# A nanobody against a plasmid stabilization system protein

A phenylalanine on one of the target's helices marks this site, offering an aromatic surface among small hydrophobic and charged neighbours. The target is a plasmid stabilization system protein from Betaproteobacteria, possibly just one domain of it, and the binder is a nanobody. Every structure and verdict here is a computer prediction, not a laboratory measurement.

Target sequence: MSQARFLEEAEAEFLKEVQYYAGVQASGAERFRTAIEEATARALVFPMAGLSYIARTRRVFVKGYPFFLVYRLETGGIVVFAVVHESRGPGYWLSRAR

Starting nanobody: QVQLQESGGGLVQPGGSLRLSCTASESISRMVFMGWYRQISGKERELVARIIMLNSSTDYSDSVKGRFTITRDNTKNTVYLQMNSLKRGDTAVYYCNANRVYYARTEDIWGQGTQVTVSS

Predicted starting complex, target first:
């Protein structure tokens, strides 16, 4: 079965946002986690359908949230480099995608 | 697996105080929230206090507001419940709870429980 592998930095970004949404409303953490899981699943099932992005990466939007995942295909699935807020520029994660 | 170890329970007179501690086997900064639930005999487990790890914001049940305070110490991987002005109705088994989240699953982690008895 294909698997998504989150880099440590991407896991930290995911955790920070889950913690943020936990403080916004009841069930906010679980709703955000589910949206990330669904975005990850779309990228795993259709790796090439993600939008081409910089540094030979692809991106898939997180439905219902102002985030996208930056990823690349690898043997056995995908690697996720970043959980990116759509208002941020790409420079801070580029070194992860080398 | 993350383990939670509670301490500080015991017998106390009405009006007294106790401090419960809950130490995690991993960094508590990796949790979404931690908190305390209690189970009064014959009733369902209920939330007492919760702290969100990102910003230390807290939530308390109405029955304990103003009397109980939840705090954290990241360097000791410990969350505390300071219980003041204890009443007979606070008698219960108190459980530490932690919520840890991965993109693919959520884990709810529970301690073994510590008895608090308020009696004269």

Numbering runs sequentially along each chain, without an antibody scheme.

At the start, CDR1 hydrogen-bonds to the target's Gln19 through the backbone of Ser29 and Met31, while Val32 rests on Val18. CDR2 covers the target's Gln19, Tyr20 and Ala22. CDR3 lies over that phenylalanine, Phe14, and nearby Arg33, reaching a strand at Ala4 and Phe6.

Every swap changes the nanobody. Each candidate is made from and compared with the template, the best design so far.

## Tyrosine 102 to proline

How does proline fare in CDR3? The candidate is a poorer predicted binder. Tyr102 only grazes the target's Phe14 and Arg33, yet the variant cannot be placed reliably. Proline restricts the backbone and may distort the loop.

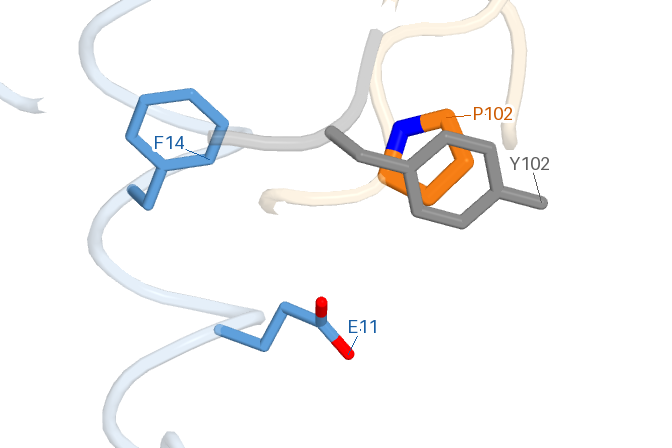
Tyrosine 102 to proline near target Glu11 and Phe14, with the old side chain gray, the new one orange and target residues blue. Dashes in these pictures mark polar contacts in a single prediction; a bond that most other predictions lack is treated as absent in the text.

## Isoleucine 52 to glutamate

What does a charge here in CDR2 do? It makes a poorer predicted binder, with an uncertain position on the target. Ile52 rests on the target's Ala22, whose methyl group probably offers a carboxylate nothing in return for lost water.

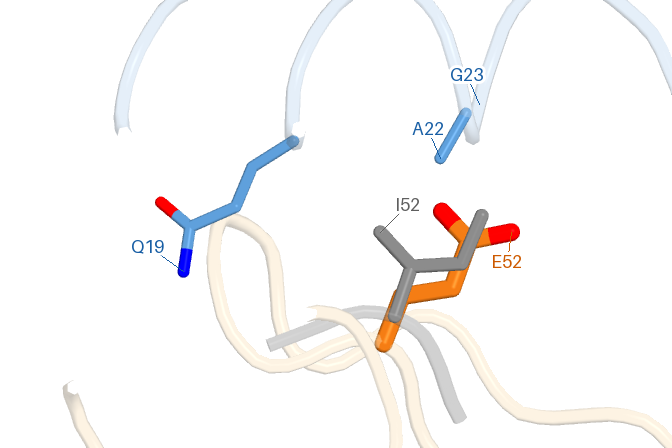
Isoleucine 52 to glutamate, with target Gln19, Ala22 and Gly23.

## Valine 101 to leucine, tyrosine 102 to phenylalanine, alanine 104 to aspartate

How do these CDR3 swaps work together? The result is a better predicted binder and becomes the template. Leu101 keeps valine's contacts with the target's Phe14, Val18 and Arg33 and also reaches Ala29. Phe102 skims the target's Glu11, Phe14 and Arg33, while position 104 still just brushes Arg33 and Glu37. Fuller hydrophobic contact may help, but this candidate cannot separate the contributions.

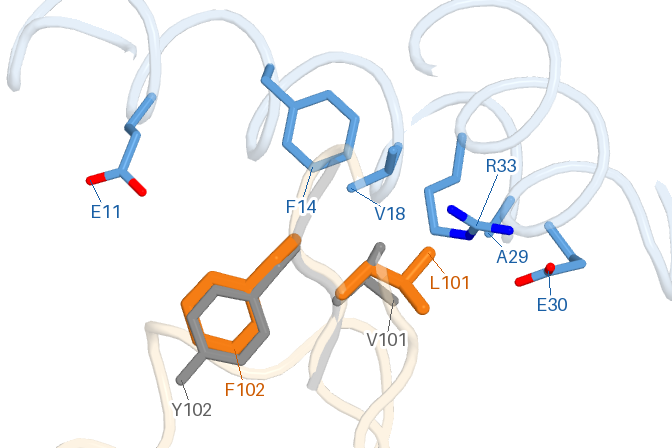
Valine 101 to leucine and tyrosine 102 to phenylalanine, with target Phe14, Val18, Ala29 and Arg33.

## Leucine 101 to valine

What if valine returns to this CDR3 position? A poorer predicted binder results. Val101 sits against the target's Glu11, Phe14 and Leu15, leaving Val18, Ala29 and Arg33. The nanobody's Tyr103 trades its hydrogen bonds with Ala4 and Arg33 for one with Glu11 and meets Gln3 and Arg5. The loop apparently shifts, and in this background leucine is preferred to valine.

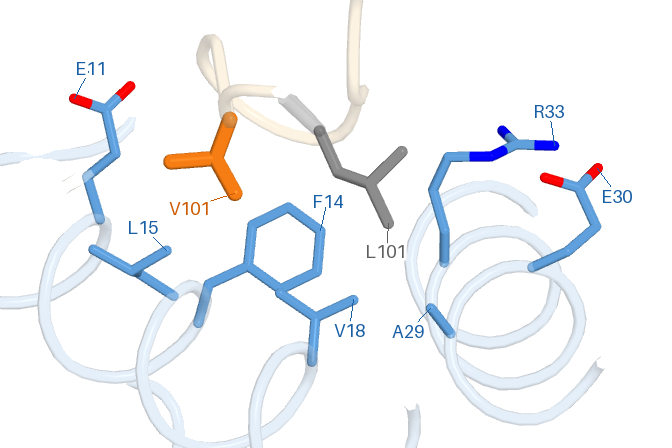
Leucine 101 to valine, with target Glu11, Phe14, Leu15 and Val18.

## Tyrosine 103 to proline

What does proline do at this point in CDR3? The candidate is a comparable predicted binder, and the template stays. Tyr103 lies against the target's Ala4, Phe6 and Thr40 and hydrogen-bonds to Ala4's backbone. Pro103 gives up that bond but touches Phe6 and Phe14 and keeps the backbone bond to Arg33. Its rigid ring may compensate for the shorter reach.

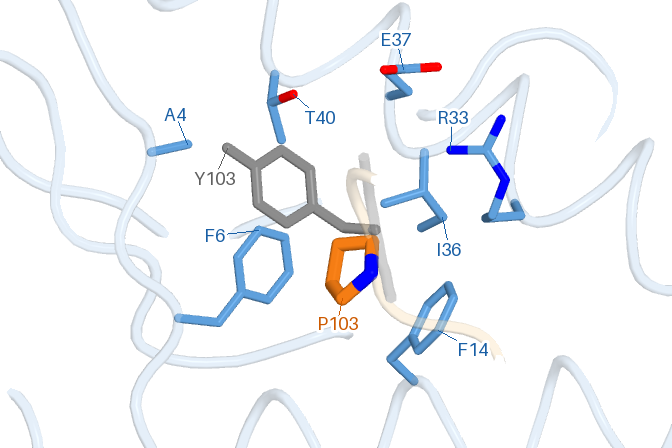
Tyrosine 103 to proline, with target Ala4, Phe6, Phe14 and Arg33.

## Leucine 54 to histidine, leucine 101 to tyrosine, arginine 105 to proline

What follows from changing CDR2 and CDR3 together? This is a far poorer predicted binder, with no dependable placement. In the template, Leu54 covers the target's Gln19 and Tyr20, Leu101 sits by Phe14 and Val18, and Arg105 grazes Arg33. Polarity, crowding or backbone strain could each be responsible.

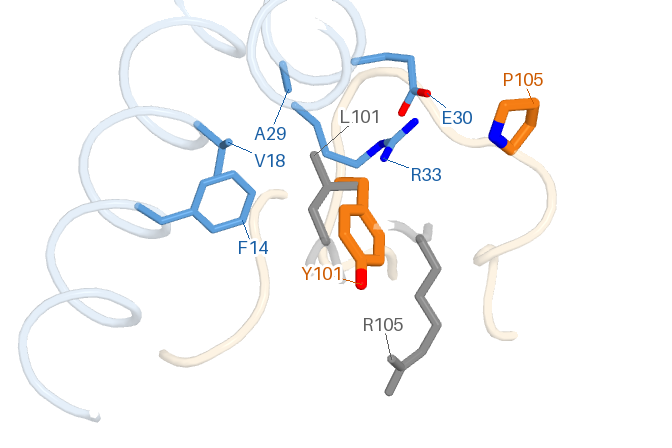
Leucine 101 to tyrosine and arginine 105 to proline, overlaid on the template's pose near target Phe14, Val18 and Arg33.

## Tyrosine 103 to glycine

What happens without this CDR3 side chain? The candidate is a much poorer predicted binder and finds no convincing pose. Glycine cannot cover the target's Phe6 as tyrosine and proline do, and it probably loosens the loop.

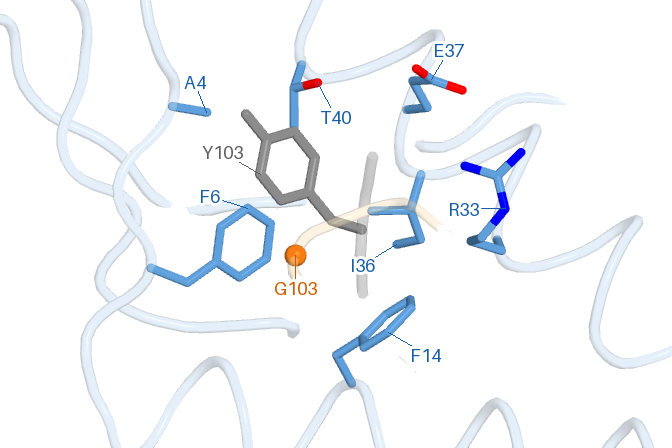
Tyrosine 103 to glycine, overlaid on the template's pose near target Ala4, Phe6 and Arg33.

## Leucine 54 to methionine

How does methionine compare in CDR2? It gives a poorer predicted binder. Both side chains meet the target's Gln19 and Tyr20, so the contacts leave the drop unexplained. Leucine's branched shape may simply fit more closely.

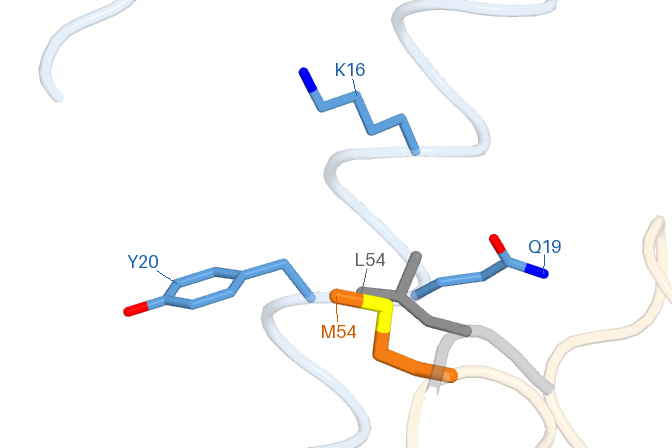
Leucine 54 to methionine, with target Lys16, Gln19 and Tyr20.

## Leucine 101 to threonine

What does a small polar residue do here in CDR3? The candidate is a far better predicted binder and takes over as template. Thr101 retains the target's Phe14, Val18 and Arg33 while letting go of Ala29. Size alone cannot explain this, since similarly sized valine fares worse than leucine. The hydroxyl may suit the polar edge near Arg33, although no new hydrogen bond appears.

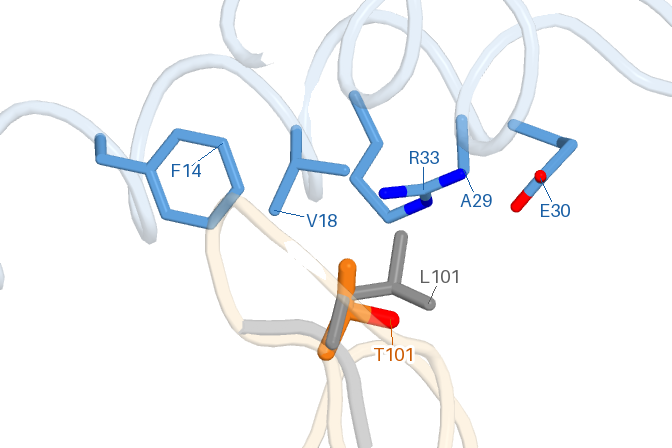
Leucine 101 to threonine, with target Phe14, Val18, Ala29 and Arg33.

## Arginine 30 to tyrosine, tyrosine 103 to arginine, arginine 105 to lysine

Where do these CDR1 and CDR3 swaps lead? They yield a far poorer predicted binder. Arg103 forms salt bridges with the target's Glu11 and Glu37 but loses Ala4 and Thr40, and the nanobody's Thr101 slips off Phe14. Positions 30 and 105 still only graze the target's Leu15 and Arg33, respectively. The charge pairs do not rescue this combination.

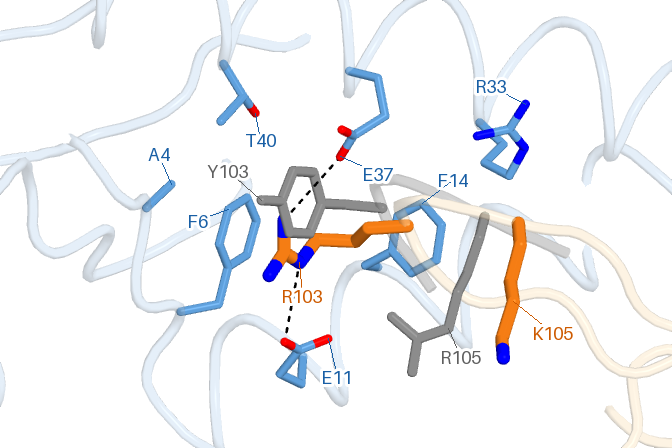
Tyrosine 103 to arginine and arginine 105 to lysine, with target Glu11, Phe14, Arg33 and Glu37.

## Leucine 54 to phenylalanine

How does an aromatic ring fare in CDR2? The outcome is a much poorer predicted binder. Phe54 meets the same target residues, Gln19 and Tyr20, so no lost contact explains it. As with methionine, shape seems to matter more than hydrophobicity alone.

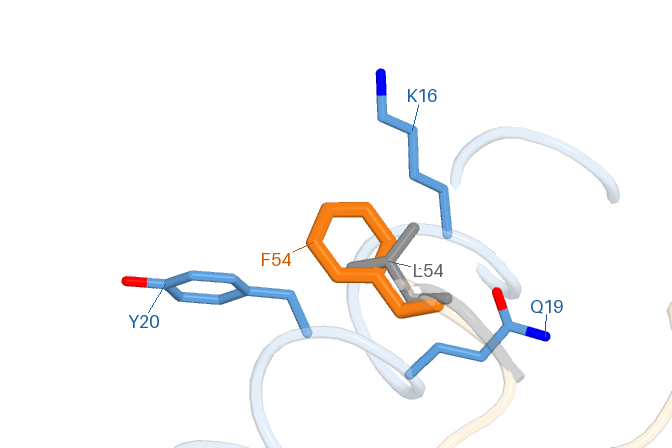
Leucine 54 to phenylalanine, with target Lys16, Gln19 and Tyr20.

## Leucine 54 to phenylalanine, phenylalanine 102 to leucine, tyrosine 103 to alanine

What if that swap joins others in CDR3? The candidate is a far poorer predicted binder, and its placement is unreliable. Alanine cannot match tyrosine's reach to the target's Ala4 and Thr40, while position 102 makes only glancing contacts in the template. Since Phe54 is costly alone, the CDR3 swaps cannot be judged here.

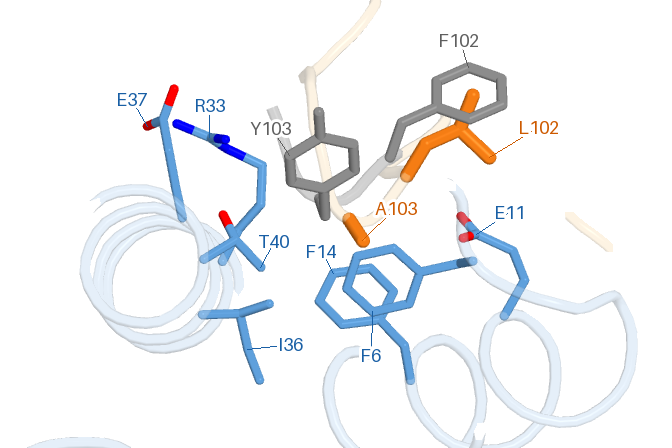
Tyrosine 103 to alanine and phenylalanine 102 to leucine, with target Phe6, Phe14, Arg33 and Thr40.

## Isoleucine 52 to valine, methionine 53 to isoleucine, aspartate 104 to alanine

How do these CDR2 and CDR3 swaps combine? Together they make a far poorer predicted binder. Val52 touches the target's Gly23 as well as Ala22, and the nanobody's Phe33 also reaches Ala22. Position 53 still skims the target's Gln19, and position 104 its Arg33 and Glu37. These contacts do not account for the decline.

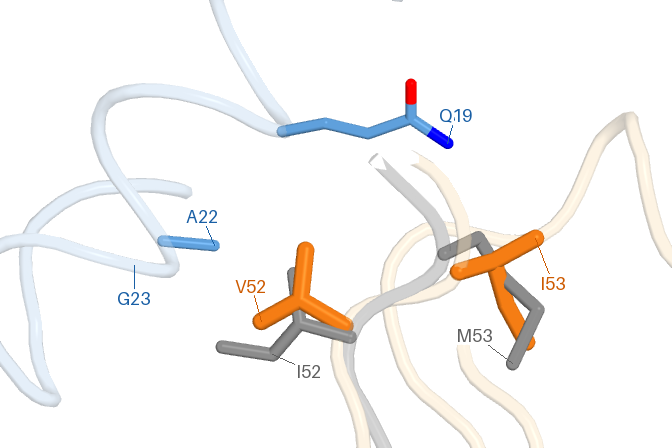
Isoleucine 52 to valine and methionine 53 to isoleucine, with target Gln19, Ala22 and Gly23.

## Tyrosine 103 to arginine

What does this CDR3 swap do alone? It produces a much poorer predicted binder with no trustworthy pose. A flexible cation probably sits badly where tyrosine meets the target's Ala4 and Phe6, especially with Arg33 nearby.

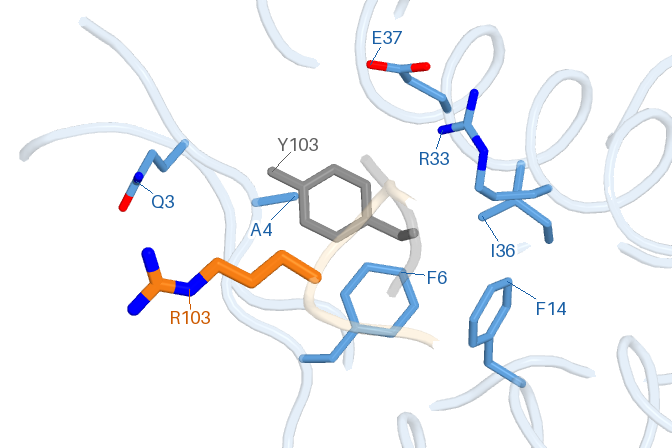
Tyrosine 103 to arginine, overlaid on the template's pose near target Ala4, Phe6, Arg33 and Glu37.

## Methionine 53 to histidine, phenylalanine 102 to methionine, threonine 106 to alanine

What comes of this set across CDR2 and CDR3? A far poorer predicted binder emerges. Positions 53 and 102 keep their faint contacts, but Ala106 lacks the hydroxyl that bonds threonine to the target's Glu30. That loss is a plausible cause, though it is not isolated.

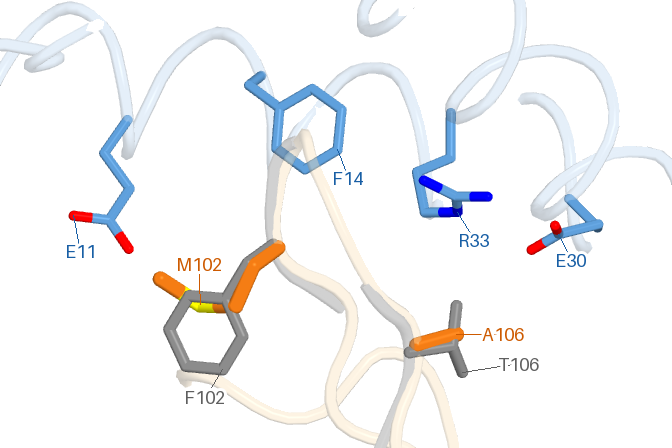
Phenylalanine 102 to methionine and threonine 106 to alanine, with target Phe14, Glu30 and Arg33.

## Serine 29 to arginine, arginine 30 to lysine, leucine 54 to threonine

How do these CDR1 and CDR2 swaps fare? The candidate is a much poorer predicted binder. Position 29 loses its backbone hydrogen bond to the target's Gln19, and the shorter Thr54 keeps Gln19 but misses Tyr20. Either loss could matter. Lys30, like arginine, merely brushes the target's Leu15.

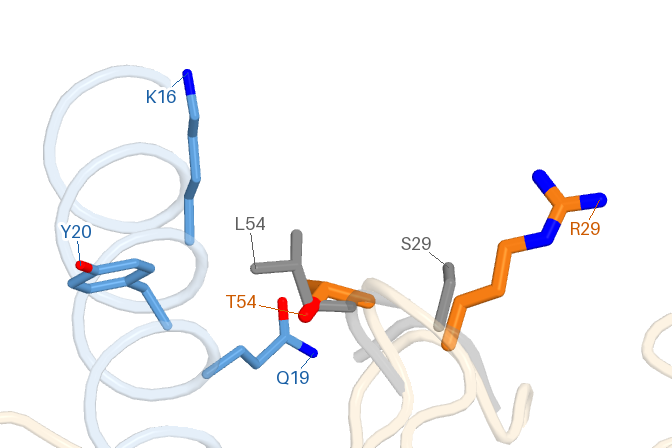
Leucine 54 to threonine and serine 29 to arginine, with target Lys16, Gln19 and Tyr20.

## Tyrosine 103 to leucine

How does an aliphatic chain serve here in CDR3? It leaves a far poorer predicted binder. Leu103 touches the target's Phe6 and Phe14 and keeps the backbone bond to Arg33, but loses Ala4 and Thr40; the nanobody's Ile52 gains Gly23. Proline makes the same contacts as Leu103 without penalty on the previous template, so ring shape or rigidity may be the difference.

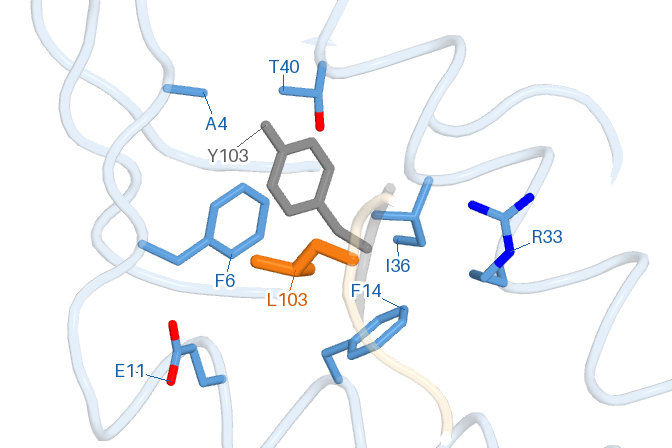
Tyrosine 103 to leucine, with target Ala4, Phe6, Phe14 and Thr40.

## Serine 29 to leucine, valine 32 to isoleucine, aspartate 104 to alanine

What do these CDR1 and CDR3 swaps bring? They give a far poorer predicted binder whose position is uncertain. In the template, Ser29 bonds to the target's Gln19 and Val32 nestles against Val18 and Gln19. Larger residues may crowd that helix, but removing Asp104 could also contribute.

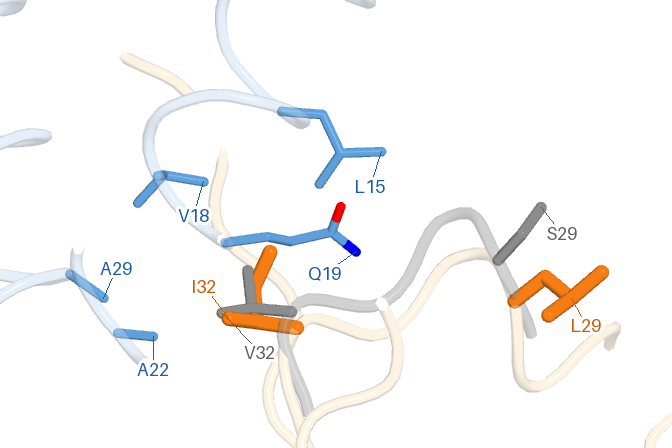
Valine 32 to isoleucine and serine 29 to leucine, with target Leu15, Val18 and Gln19.

## Aspartate 104 to histidine

How does histidine compare at this CDR3 position? The candidate is a much poorer predicted binder and cannot be placed with confidence. Asp104 only grazes the target's Arg33 and Glu37, so direct contacts explain little. Its charge may complement Arg33, or its small size may suit the loop.

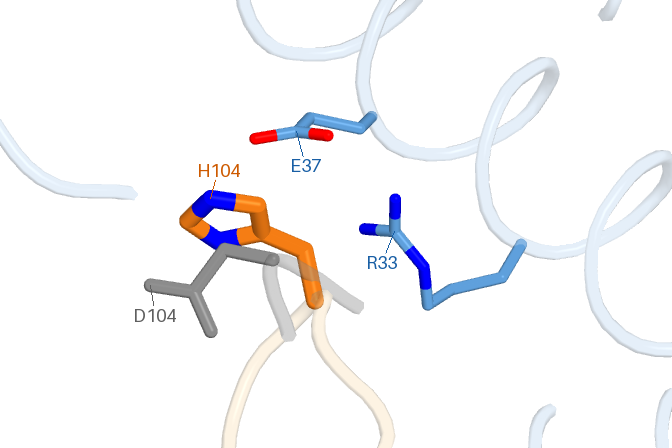
Aspartate 104 to histidine, overlaid on the template's pose near target Arg33 and Glu37.

## What the target wants

The best design carries valine 101 to threonine, tyrosine 102 to phenylalanine and alanine 104 to aspartate. It is a far better predicted binder than the start, with a confidently modelled interface.

Final nanobody: QVQLQESGGGLVQPGGSLRLSCTASESISRMVFMGWYRQISGKERELVARIIMLNSSTDYSDSVKGRFTITRDNTKNTVYLQMNSLKRGDTAVYYCNANRTFYDRTEDIWGQGTQVTVSS

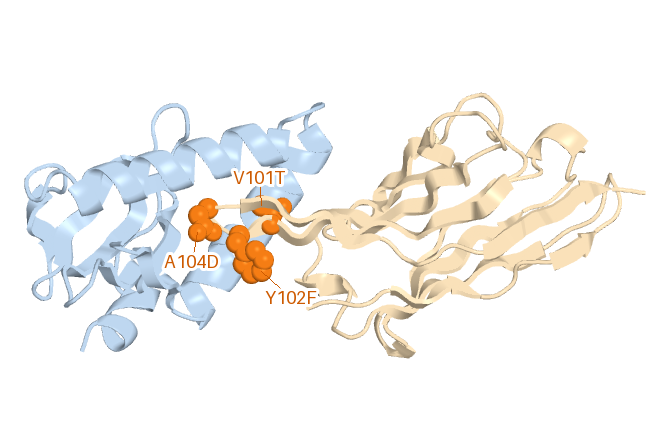
The final complex, with the target pale blue, the nanobody pale orange and side chains that differ from the start as orange spheres.

In CDR3, the predictions favor threonine at 101, against the target's Phe14, Val18 and Arg33. At 103 they favor tyrosine, which reaches the target's Ala4, Phe6 and Thr40, with proline an even trade on an earlier template. They support keeping Asp104 and, less directly, the Thr106 hydroxyl that bonds to the target's Glu30.

In CDR2, they favor branched hydrophobic side chains: Ile52 on the target's Ala22, and Leu54 on its Gln19 and Tyr20. In CDR1, the best design retains Val32 and the backbone bonds from Ser29 and Met31 to Gln19, though no swap tests these singly.

The predictions disfavor glutamate at 52, methionine or phenylalanine at 54, proline at 102, glycine, leucine or arginine at 103, and histidine at 104. Extra contacts or added bulk are no guarantee of a better predicted binder here.